# An antibody Fv against a DUF86 domain-containing protein

The target was a DUF86 domain-containing protein from the Methanomicrobiales, an order of methane-producing archaea. The binder, an antibody Fv, met it at a site made of helices and their adjoining loops.

Target sequence: MSKREVKLYLTDIDDAVSAIQSYTKDMTYEQLLVDRKTREAIILNFVVIGEAIKKIPQEVIDRHPEVPWKEFAGMRDKMVHGYFMISPAIIWETSRHDLAPLADAVKVLLRENA

Starting design: VH: EVQLVQSGAEVKKPGASVKVSCKASGYTSKGPIIHWVRQAPGQGLEWIGYIATDNDTPTYRRKFQGRVTMTADTSTSTVYMELSSLRSEDTAVYYCARKNPKIKDAIGFAYWGQGTLVTVSS VL: DVQVTQSPSSLSASVGDRVTITCRSSQSSSGKYILKKPSWYLHKPGKAPQLLIYERSKRASGVPDRFSGSGSGTDFTLTISSLQPEDFATYYCQQYFFFGRTFGQGTKVEIK

Structure prediction before any mutation:
């Protein structure tokens, strides 16, 4: 996989993480619980993240073991295969508490591949 | 005020099952995540898992996978934790807990049930 | 598995002492990530645990200012600046682990 292709997937992840963070920064869980449009937008961005992670070479992944790469890919699988099983509470917790390591690592990787 | 009230103490034999309830009252936020934590005698706190009550979706610590079942009844604001194939090591006080719903981004457990002692005697 | 280790496992102290308890995430598993949002709890026998500190350094409602949390990376501390009679208890740190929680083994603070 070329450096250009890896950079495209990393950019997709960075953009999706930024979108999720933007959507939730001025929101409460209670507001998210009743805001189906925002929940669906967040779900789409998690699907983008998981798809892009699956395309990144393992050697790149291994440089950032602090990131829960498999868990984000697992989120995508759940969202694609059973959206009725997707809890707004889990969407909220992941959006608010679990994105930072991924965001930080992707920014580092983008600088290294620039 | 948020209160979590649990069912009473249980005495069970090895191999049986126990089902502990946790009823929420007070603050009426829909769809909370309810966690379960236990403490065996002389031991520390041990996280078991949680249930997302908005769609009855549980997640279990791997150690308990296959032995624990969590369910929710939103009509009564009650969650249940069932532990099967009980062993003496499962003797513990079982707590339900949740984060403060009024604090954005808090993940600490601000509200706890009173605890349910489950004794497994051979 | 992420493991969380507290130090010391127990200590004896007098009223008025400064007490420091440390919480460290294990490195036993390469590739485990560390969340920077530990919580601290006080626990007395026969009572439910009480949240003291969340998100590393924020005091929960009603918690006296003698309790403080600090640290970074894999090492975090709870400090009690002047121990009071009601502070003799077992203290637990808790790390947020993606989709889950992990408690330290506890630190028992006993009267000297």
């Amino acid at each position: 996989m070329s450096k250009r292709e890896v950079k495209l997937y990393l950019t997709d992840i960075d953009d999706a993480v930024s979108a999720i963070q933007s959507y939730t920064k001025d929101m409460t869980y209670e507001q998210l619980l009743v805001d189906r449009k925002t929940r669906e937008a967040i779900i789409l961005n998690f699907v983008v993240i998981g798809e892009a992670i699956k395309k990144i070479p393992q050697e790149v992944i291994d440089r950032h073991p602090e990131v829960p790469w498999k868990e984000f890919a697992g989120m995508r699988d759940k969202m694609v295969h059973g959206y009725f099983m997707i809890s707004p509470a889990i969407i909220w917790e992941t959006s608010r508490h679990d994105l930072a390591p991924l965001a930080d690592a992707v920014k580092v990787l983008l600088r290294e591949n620039a | 005020e948020v209160q979590l009230v649990q069912s009473g103490a249980e005495v069970k034999k090895p191999g049986a099952s126990v089902k502990v309830s946790c009823k929420a009252s007070g603050y009426t936020s829909k769809g909370p995540i309810i966690h379960w934590v236990r403490q065996a005698p002389g031991q520390g706190l041990e996280w078991i898992g949680y249930i997302a009550t908005d769609n009855d979706t549980p997640t279990y610590r791997r150690k308990f996978q296959g032995r624990v079942t969590m369910t929710a009844d939103t009509s009564t604001s009650t969650v249940y934790m069932e532990l099967s194939s009980l062993r003496s090591e499962d003797t513990a006080v079982y707590y339900c807990a949740r984060k403060n719903p009024k604090i954005k981004d808090a993940i600490g457990f601000a509200y706890w049930g009173q605890g349910t002692l489950v004794t497994v005697s051979s | 598995d992420v493991q969380v280790t507290q130090s010391p496992s127990s200590l004896s102290a007098s009223v008025g002492d400064r007490v420091t308890i440390t919480c460290r995430s294990s490195q036993s598993s390469s590739g485990k990530y560390i969340l920077k949002k530990p919580s601290w709890y006080l626990h007395k026998p026969g009572k439910a645990p009480q949240l003291l500190i969340y998100e590393r350094s924020k005091r929960a409602s009603g918690v006296p200012d003698r309790f403080s949390g600090s640290g970074s990376g894999t090492d975090f501390t709870l400090t009690i600046s002047s121990l009071q009679p009601e502070d003799f208890a077992t203290y637990y740190c808790q790390q947020y682990f993606f989709f889950g929680r992990t408690f330290g083994q506890g630190t028992k603070v006993e009267i000297k």

Binder residues are marked HC (heavy chain) or LC (light chain), and unmarked residues belong to the target. Numbering is sequential along each chain. All structures, and all judgments of whether a swap strengthened, weakened or maintained binding, came from computation rather than measurement.

In the starting model, the heavy chain lay against the loop at M85 and S87 and the helix running through A89, E93, R96 and H97. The light chain covered P68, E71, F72 and M75 and reached across to I90 and D98. Each candidate was made from the best design so far, called the parent, and compared with it.

## CDR-L3 and CDR-H1 along the target helices

The first candidate, LC F99Y, ranked worse than the starting design. The phenylalanine, in CDR-L3, had rested against the hydrophobic side chains of M75 and I90. Tyrosine adds a hydroxyl that needs room and a hydrogen-bond partner, but the candidate could not be placed reliably on the target, so the cause remained uncertain.

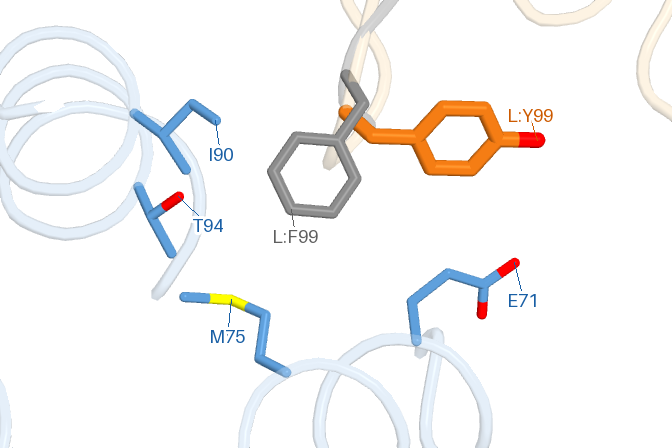
LC F99Y beside E71, M75, I90 and T94, with the old side chain in gray, the new one in orange and target residues in blue. Dashes in these pictures mark polar contacts in a single prediction; the text follows the consensus of the predictions, so the two can differ.

In CDR-H1, HC I33L was computed to be favorable and became the parent. Leucine touched A89 and E93, just as isoleucine had, while LC Y33 gained a contact with P101. Moving the side-chain branch away from the backbone may have eased the fit, although the unchanged local contacts did not explain the gain.

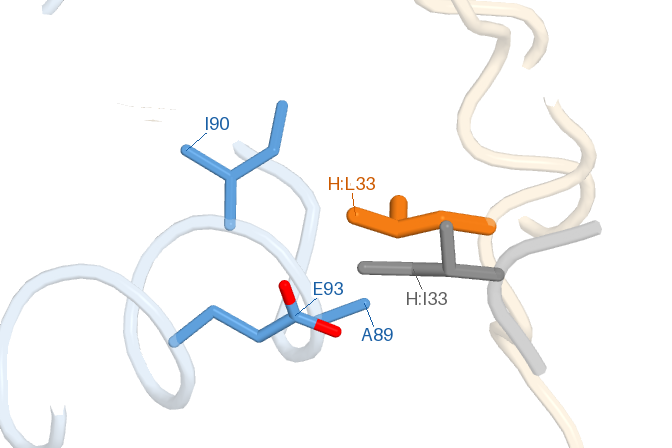
HC I33L with target residues A89, I90 and E93.

At the same position, HC L33R ranked far worse, and leucine stayed. Leucine had lain against A89 and E93, whereas arginine gave no dependable model of the complex. Arginine could in principle pair with E93, but a long, charged side chain probably suited this spot less well than either compact hydrophobic one.

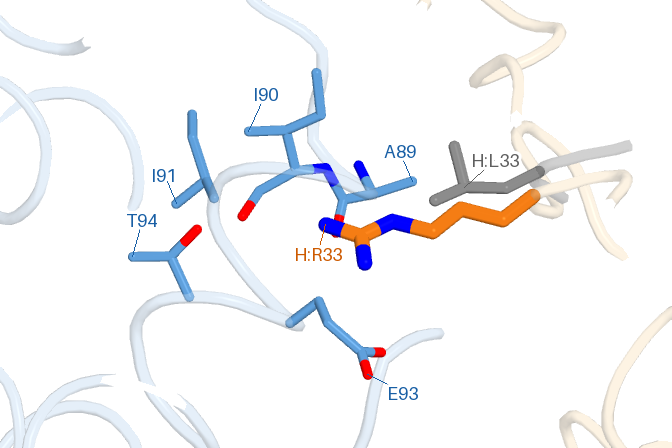
HC L33R with A89, I90, I91, E93 and T94.

LC F99Y, tried again on the parent carrying HC L33, underperformed in silico. Here the phenylalanine had contacted I90, E93 and T94, but tyrosine leaned against E71 instead. Elsewhere, HC K104 gained a hydrogen bond to the T24 backbone and HC K30 lost contact with target L33. The hydroxyl may have turned the ring away from its former surroundings, and the swap was dropped.

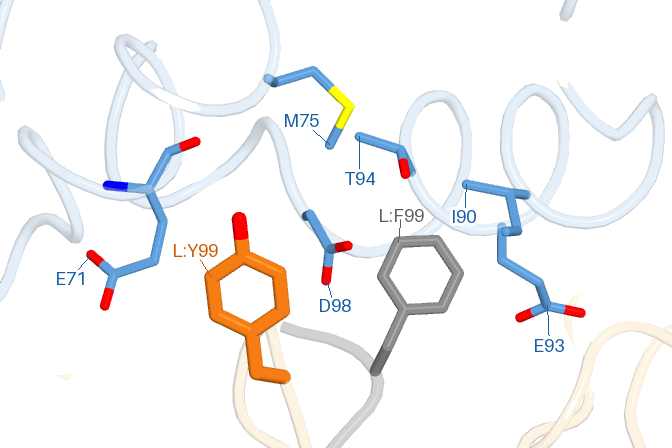
LC F99Y with E71, M75, I90, E93, T94 and D98.

Two positions earlier in CDR-L3, LC F97D was predicted to diminish binding sharply and was not kept. The aromatic ring had covered P68 and E71, and no reliable placement emerged for the variant. Aspartate would offer little nonpolar surface to the proline and bring a negative charge toward the glutamate, either of which could have contributed.

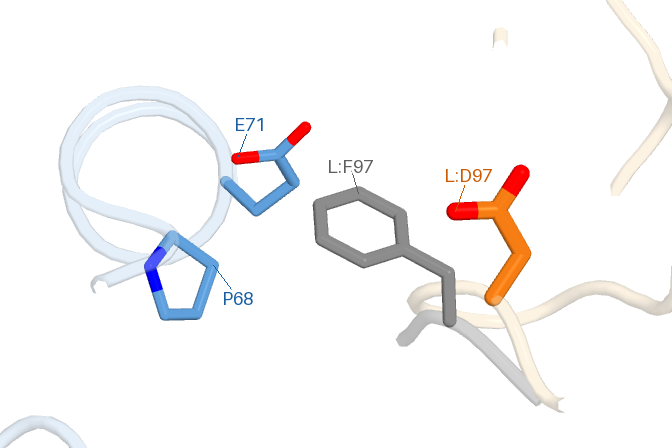
LC F97D with P68 and E71, the variant laid onto the parent's pose.

## CDR-H1 and CDR-H3 around W92

The CDR-H1 swap HC G31W outperformed the parent in silico and was carried forward. Glycine had only grazed Y29, S87 and A89, whereas tryptophan lay against Y29, A89, W92 and E93. Its broad indole ring probably covered a partly aromatic surface that glycine had left open.

The surrounding interface also adjusted. HC L33 reached I90, LC Y33 touched P68, and the HC K104 backbone formed a hydrogen bond with W92. Packing was lost between HC A52 and I90, HC D105 and R96, and LC Y96 and H97.

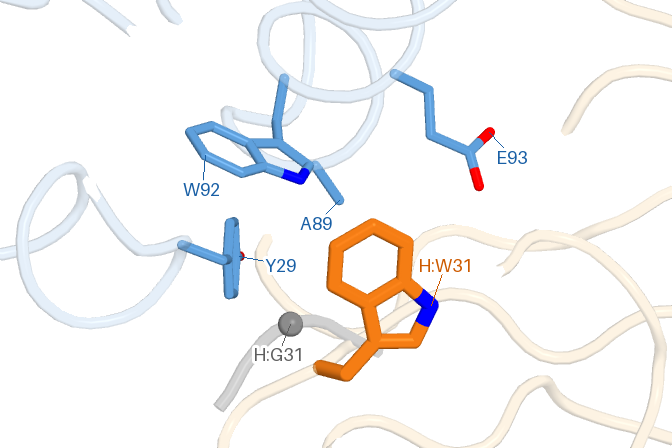
HC G31W with Y29, A89, W92 and E93, the old binder laid onto the new pose.

The next candidate, HC W31E, was computed to be strongly unfavorable. The ring's contacts with Y29, A89, W92 and E93 disappeared, and the new carboxylate sat close to that of E93. Among other shifts, HC K30 gained a salt bridge with E30, while HC K104 lost its backbone bond to W92. Lost packing and charge repulsion likely outweighed the gains, and tryptophan was retained.

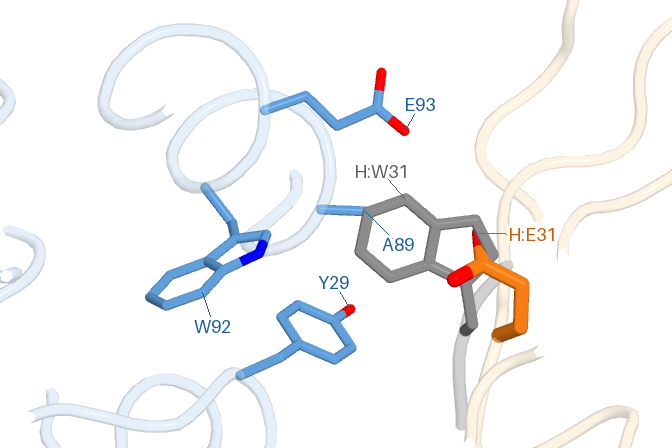
HC W31E with Y29, A89, W92 and E93.

In CDR-H3, HC D105P ranked far worse and was set aside. Aspartate had formed a salt bridge with R96, touched H97 and hydrogen-bonded to it through the backbone. Proline, which has neither a charge nor a backbone NH, kept only the packing against H97. Neighboring HC K104 lost its hold on W92 and the K25 backbone, suggesting that the rigid ring also distorted the loop.

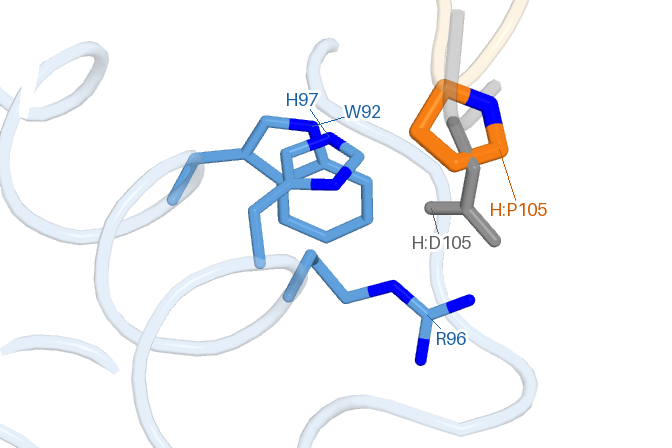
HC D105P with W92, R96 and H97.

Back in CDR-H1, HC W31V underperformed by a wide margin in silico, leaving the parent unchanged. Valine made no lasting contact where tryptophan had spanned Y29, A89, W92 and E93, and the HC K104 backbone bond to W92 was again lost. Because valine is uncharged and hydrophobic, the result suggested that this position needed the reach and flat surface of the ring, and that repulsion was only part of glutamate's problem.

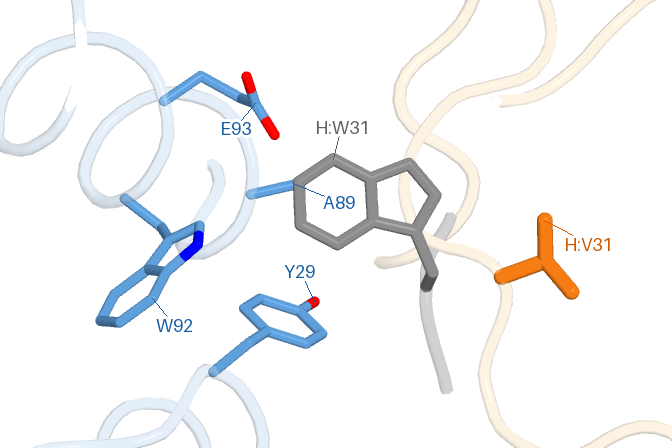
HC W31V with Y29, A89, W92 and E93.

## The surface from I90 to F72

HC Y50K, in CDR-H2, ranked about level with the parent and was not adopted. Tyrosine's contact with I90 gave way to a salt bridge between lysine and E93. A few packing contacts appeared elsewhere, while LC F98 lost touch with M75. The exchange seemed roughly even, perhaps because a new ion pair must repay the cost of drawing both charges out of water.

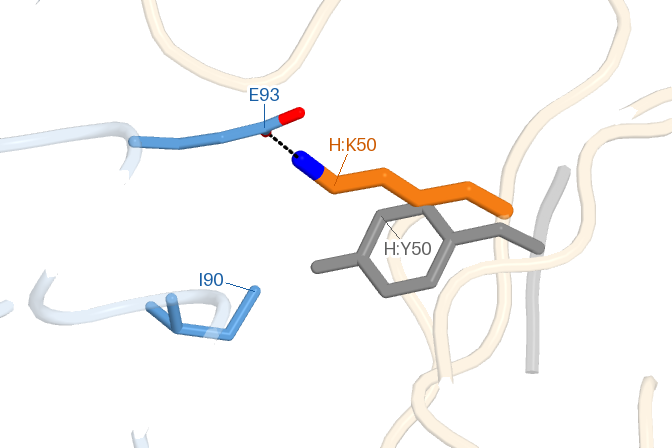
HC Y50K with I90 and E93.

In CDR-L3, LC F98H was predicted to diminish binding and was discarded. Phenylalanine had nestled among P68, E71, F72, M75, T94 and D98. Histidine kept P68, E71 and D98 but lost the rest, and LC Y33 parted from P68. The smaller, more polar ring appeared to be a poorer match for the hydrophobic patch around F72 and M75.

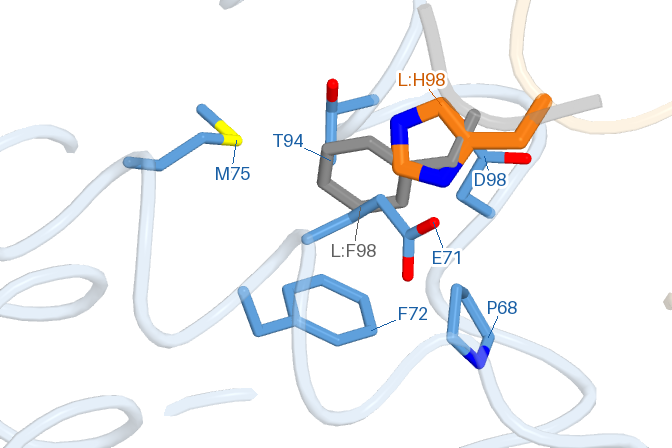
LC F98H with P68, E71, F72, M75, T94 and D98.

LC F98V ranked worse as well, so phenylalanine remained. Valine touched P68 and D98 and picked up P101, but did not reach E71, F72, M75 or T94. Neither a polar ring nor a small hydrophobic group had matched phenylalanine, implying that size and nonpolar character were useful together.

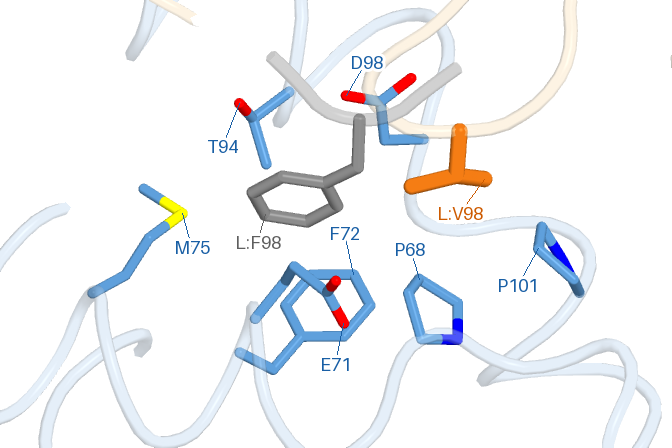
LC F98V with P68, E71, F72, M75, T94, D98 and P101.

## The heavy-chain aspartates facing R96 and S87

The CDR-H3 swap HC D105Y was computed to be highly unfavorable and was not carried forward. Tyrosine lay against R96 and H97 and hydrogen-bonded to R96, but the salt bridge and the backbone bond to H97 were gone, as was the HC K104 backbone bond to W92. Proline had lost these same interactions. Together, the two swaps suggested that this polar network mattered more than added bulk.

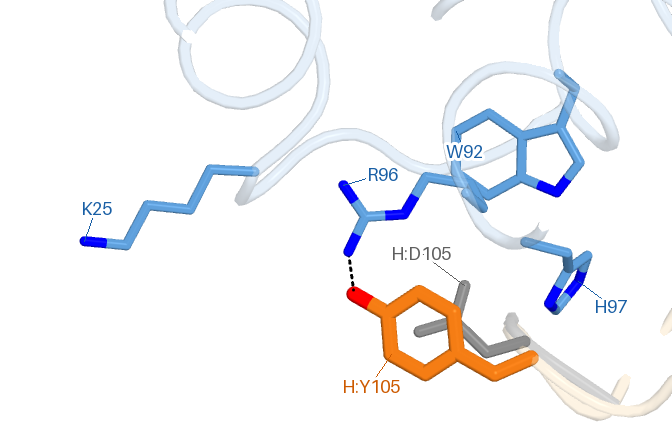
HC D105Y with K25, W92, R96 and H97.

With HC D54I, in CDR-H2, predicted binding fell steeply, and the parent stood. Aspartate had touched S87 and formed a hydrogen bond with it. An isoleucine side chain cannot make that bond, which may explain the loss, although the candidate yielded no trustworthy structure against which to check the idea.

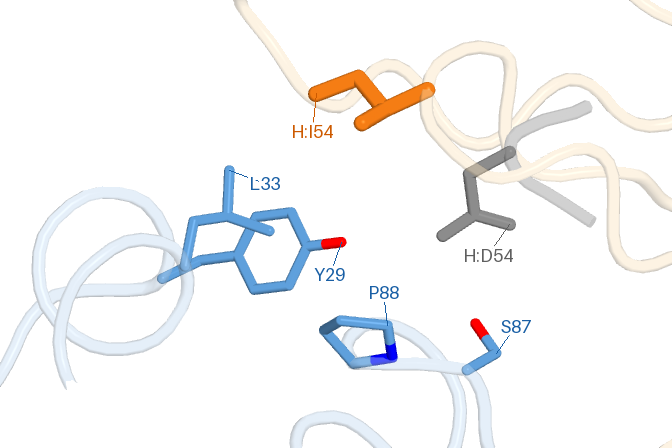
HC D54I with target residues Y29, L33, S87 and P88.

## CDR-L3 between M75 and D98

LC F99G was predicted to boost binding and became the parent. Phenylalanine had contacted M75 and I90, whereas glycine only brushed E93 and D98. Its neighbors, however, engaged more fully: LC Y96 touched H97, LC F97 touched P68, and the LC F98 backbone hydrogen-bonded to D98, although LC Y33 lost P68.

Removing the ring may have given the loop the room or flexibility to settle against the target. That reading also fitted the poorer ranking of the bulkier tyrosine on both occasions.

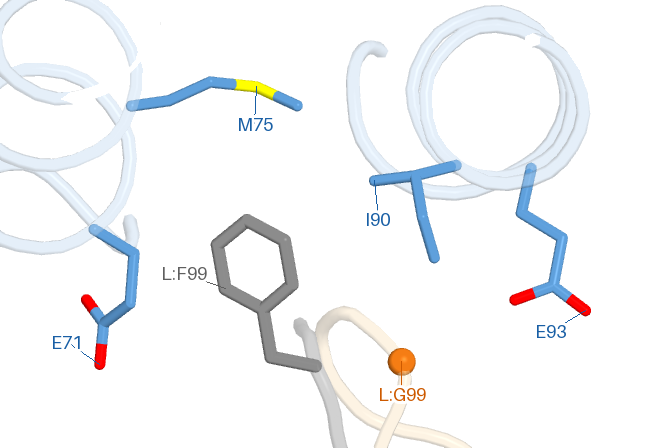
LC F99G with E71, M75, I90 and E93.

## The whole interface

The best design combined HC I33L, HC G31W and LC F99G. It ranked far better than the start, and its interface was predicted with confidence.

Final design: VH: EVQLVQSGAEVKKPGASVKVSCKASGYTSKWPLIHWVRQAPGQGLEWIGYIATDNDTPTYRRKFQGRVTMTADTSTSTVYMELSSLRSEDTAVYYCARKNPKIKDAIGFAYWGQGTLVTVSS VL: DVQVTQSPSSLSASVGDRVTITCRSSQSSSGKYILKKPSWYLHKPGKAPQLLIYERSKRASGVPDRFSGSGSGTDFTLTISSLQPEDFATYYCQQYFFGGRTFGQGTKVEIK

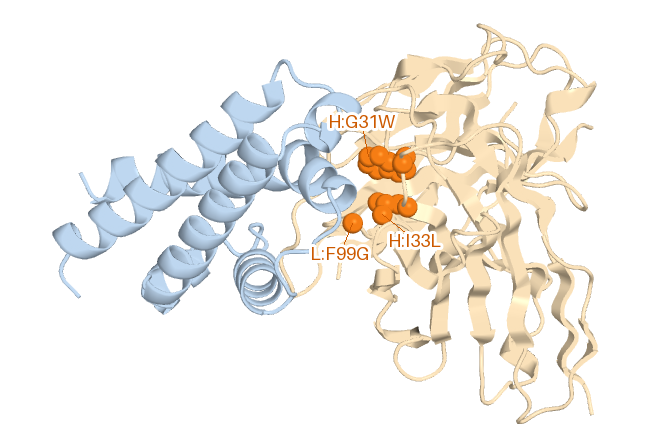
The final complex, with the target in pale blue, the binder in pale orange and side chains that differ from the start as orange spheres.

Against this target, the predictions favored large aromatic side chains on the broad patches: tryptophan at HC 31 against Y29, A89 and W92, phenylalanine at LC 98 against F72 and M75, and phenylalanine at LC 97 over P68 and E71. They preferred leucine at HC 33 beside A89 and I90, and aspartate at both HC 54 and HC 105, paired with S87 and R96 respectively. Glycine was favored at LC 99, apparently for the benefit of its neighbors, while HC 50 accepted tyrosine or lysine.

The predictions argued against acidic side chains at HC 31 or LC 97, near E93 and E71, and against arginine at HC 33 or tyrosine at LC 99. They also disfavored shrinking the side chains at HC 31 and LC 98, or trading the polar bonds of either aspartate for rigidity or hydrophobic bulk.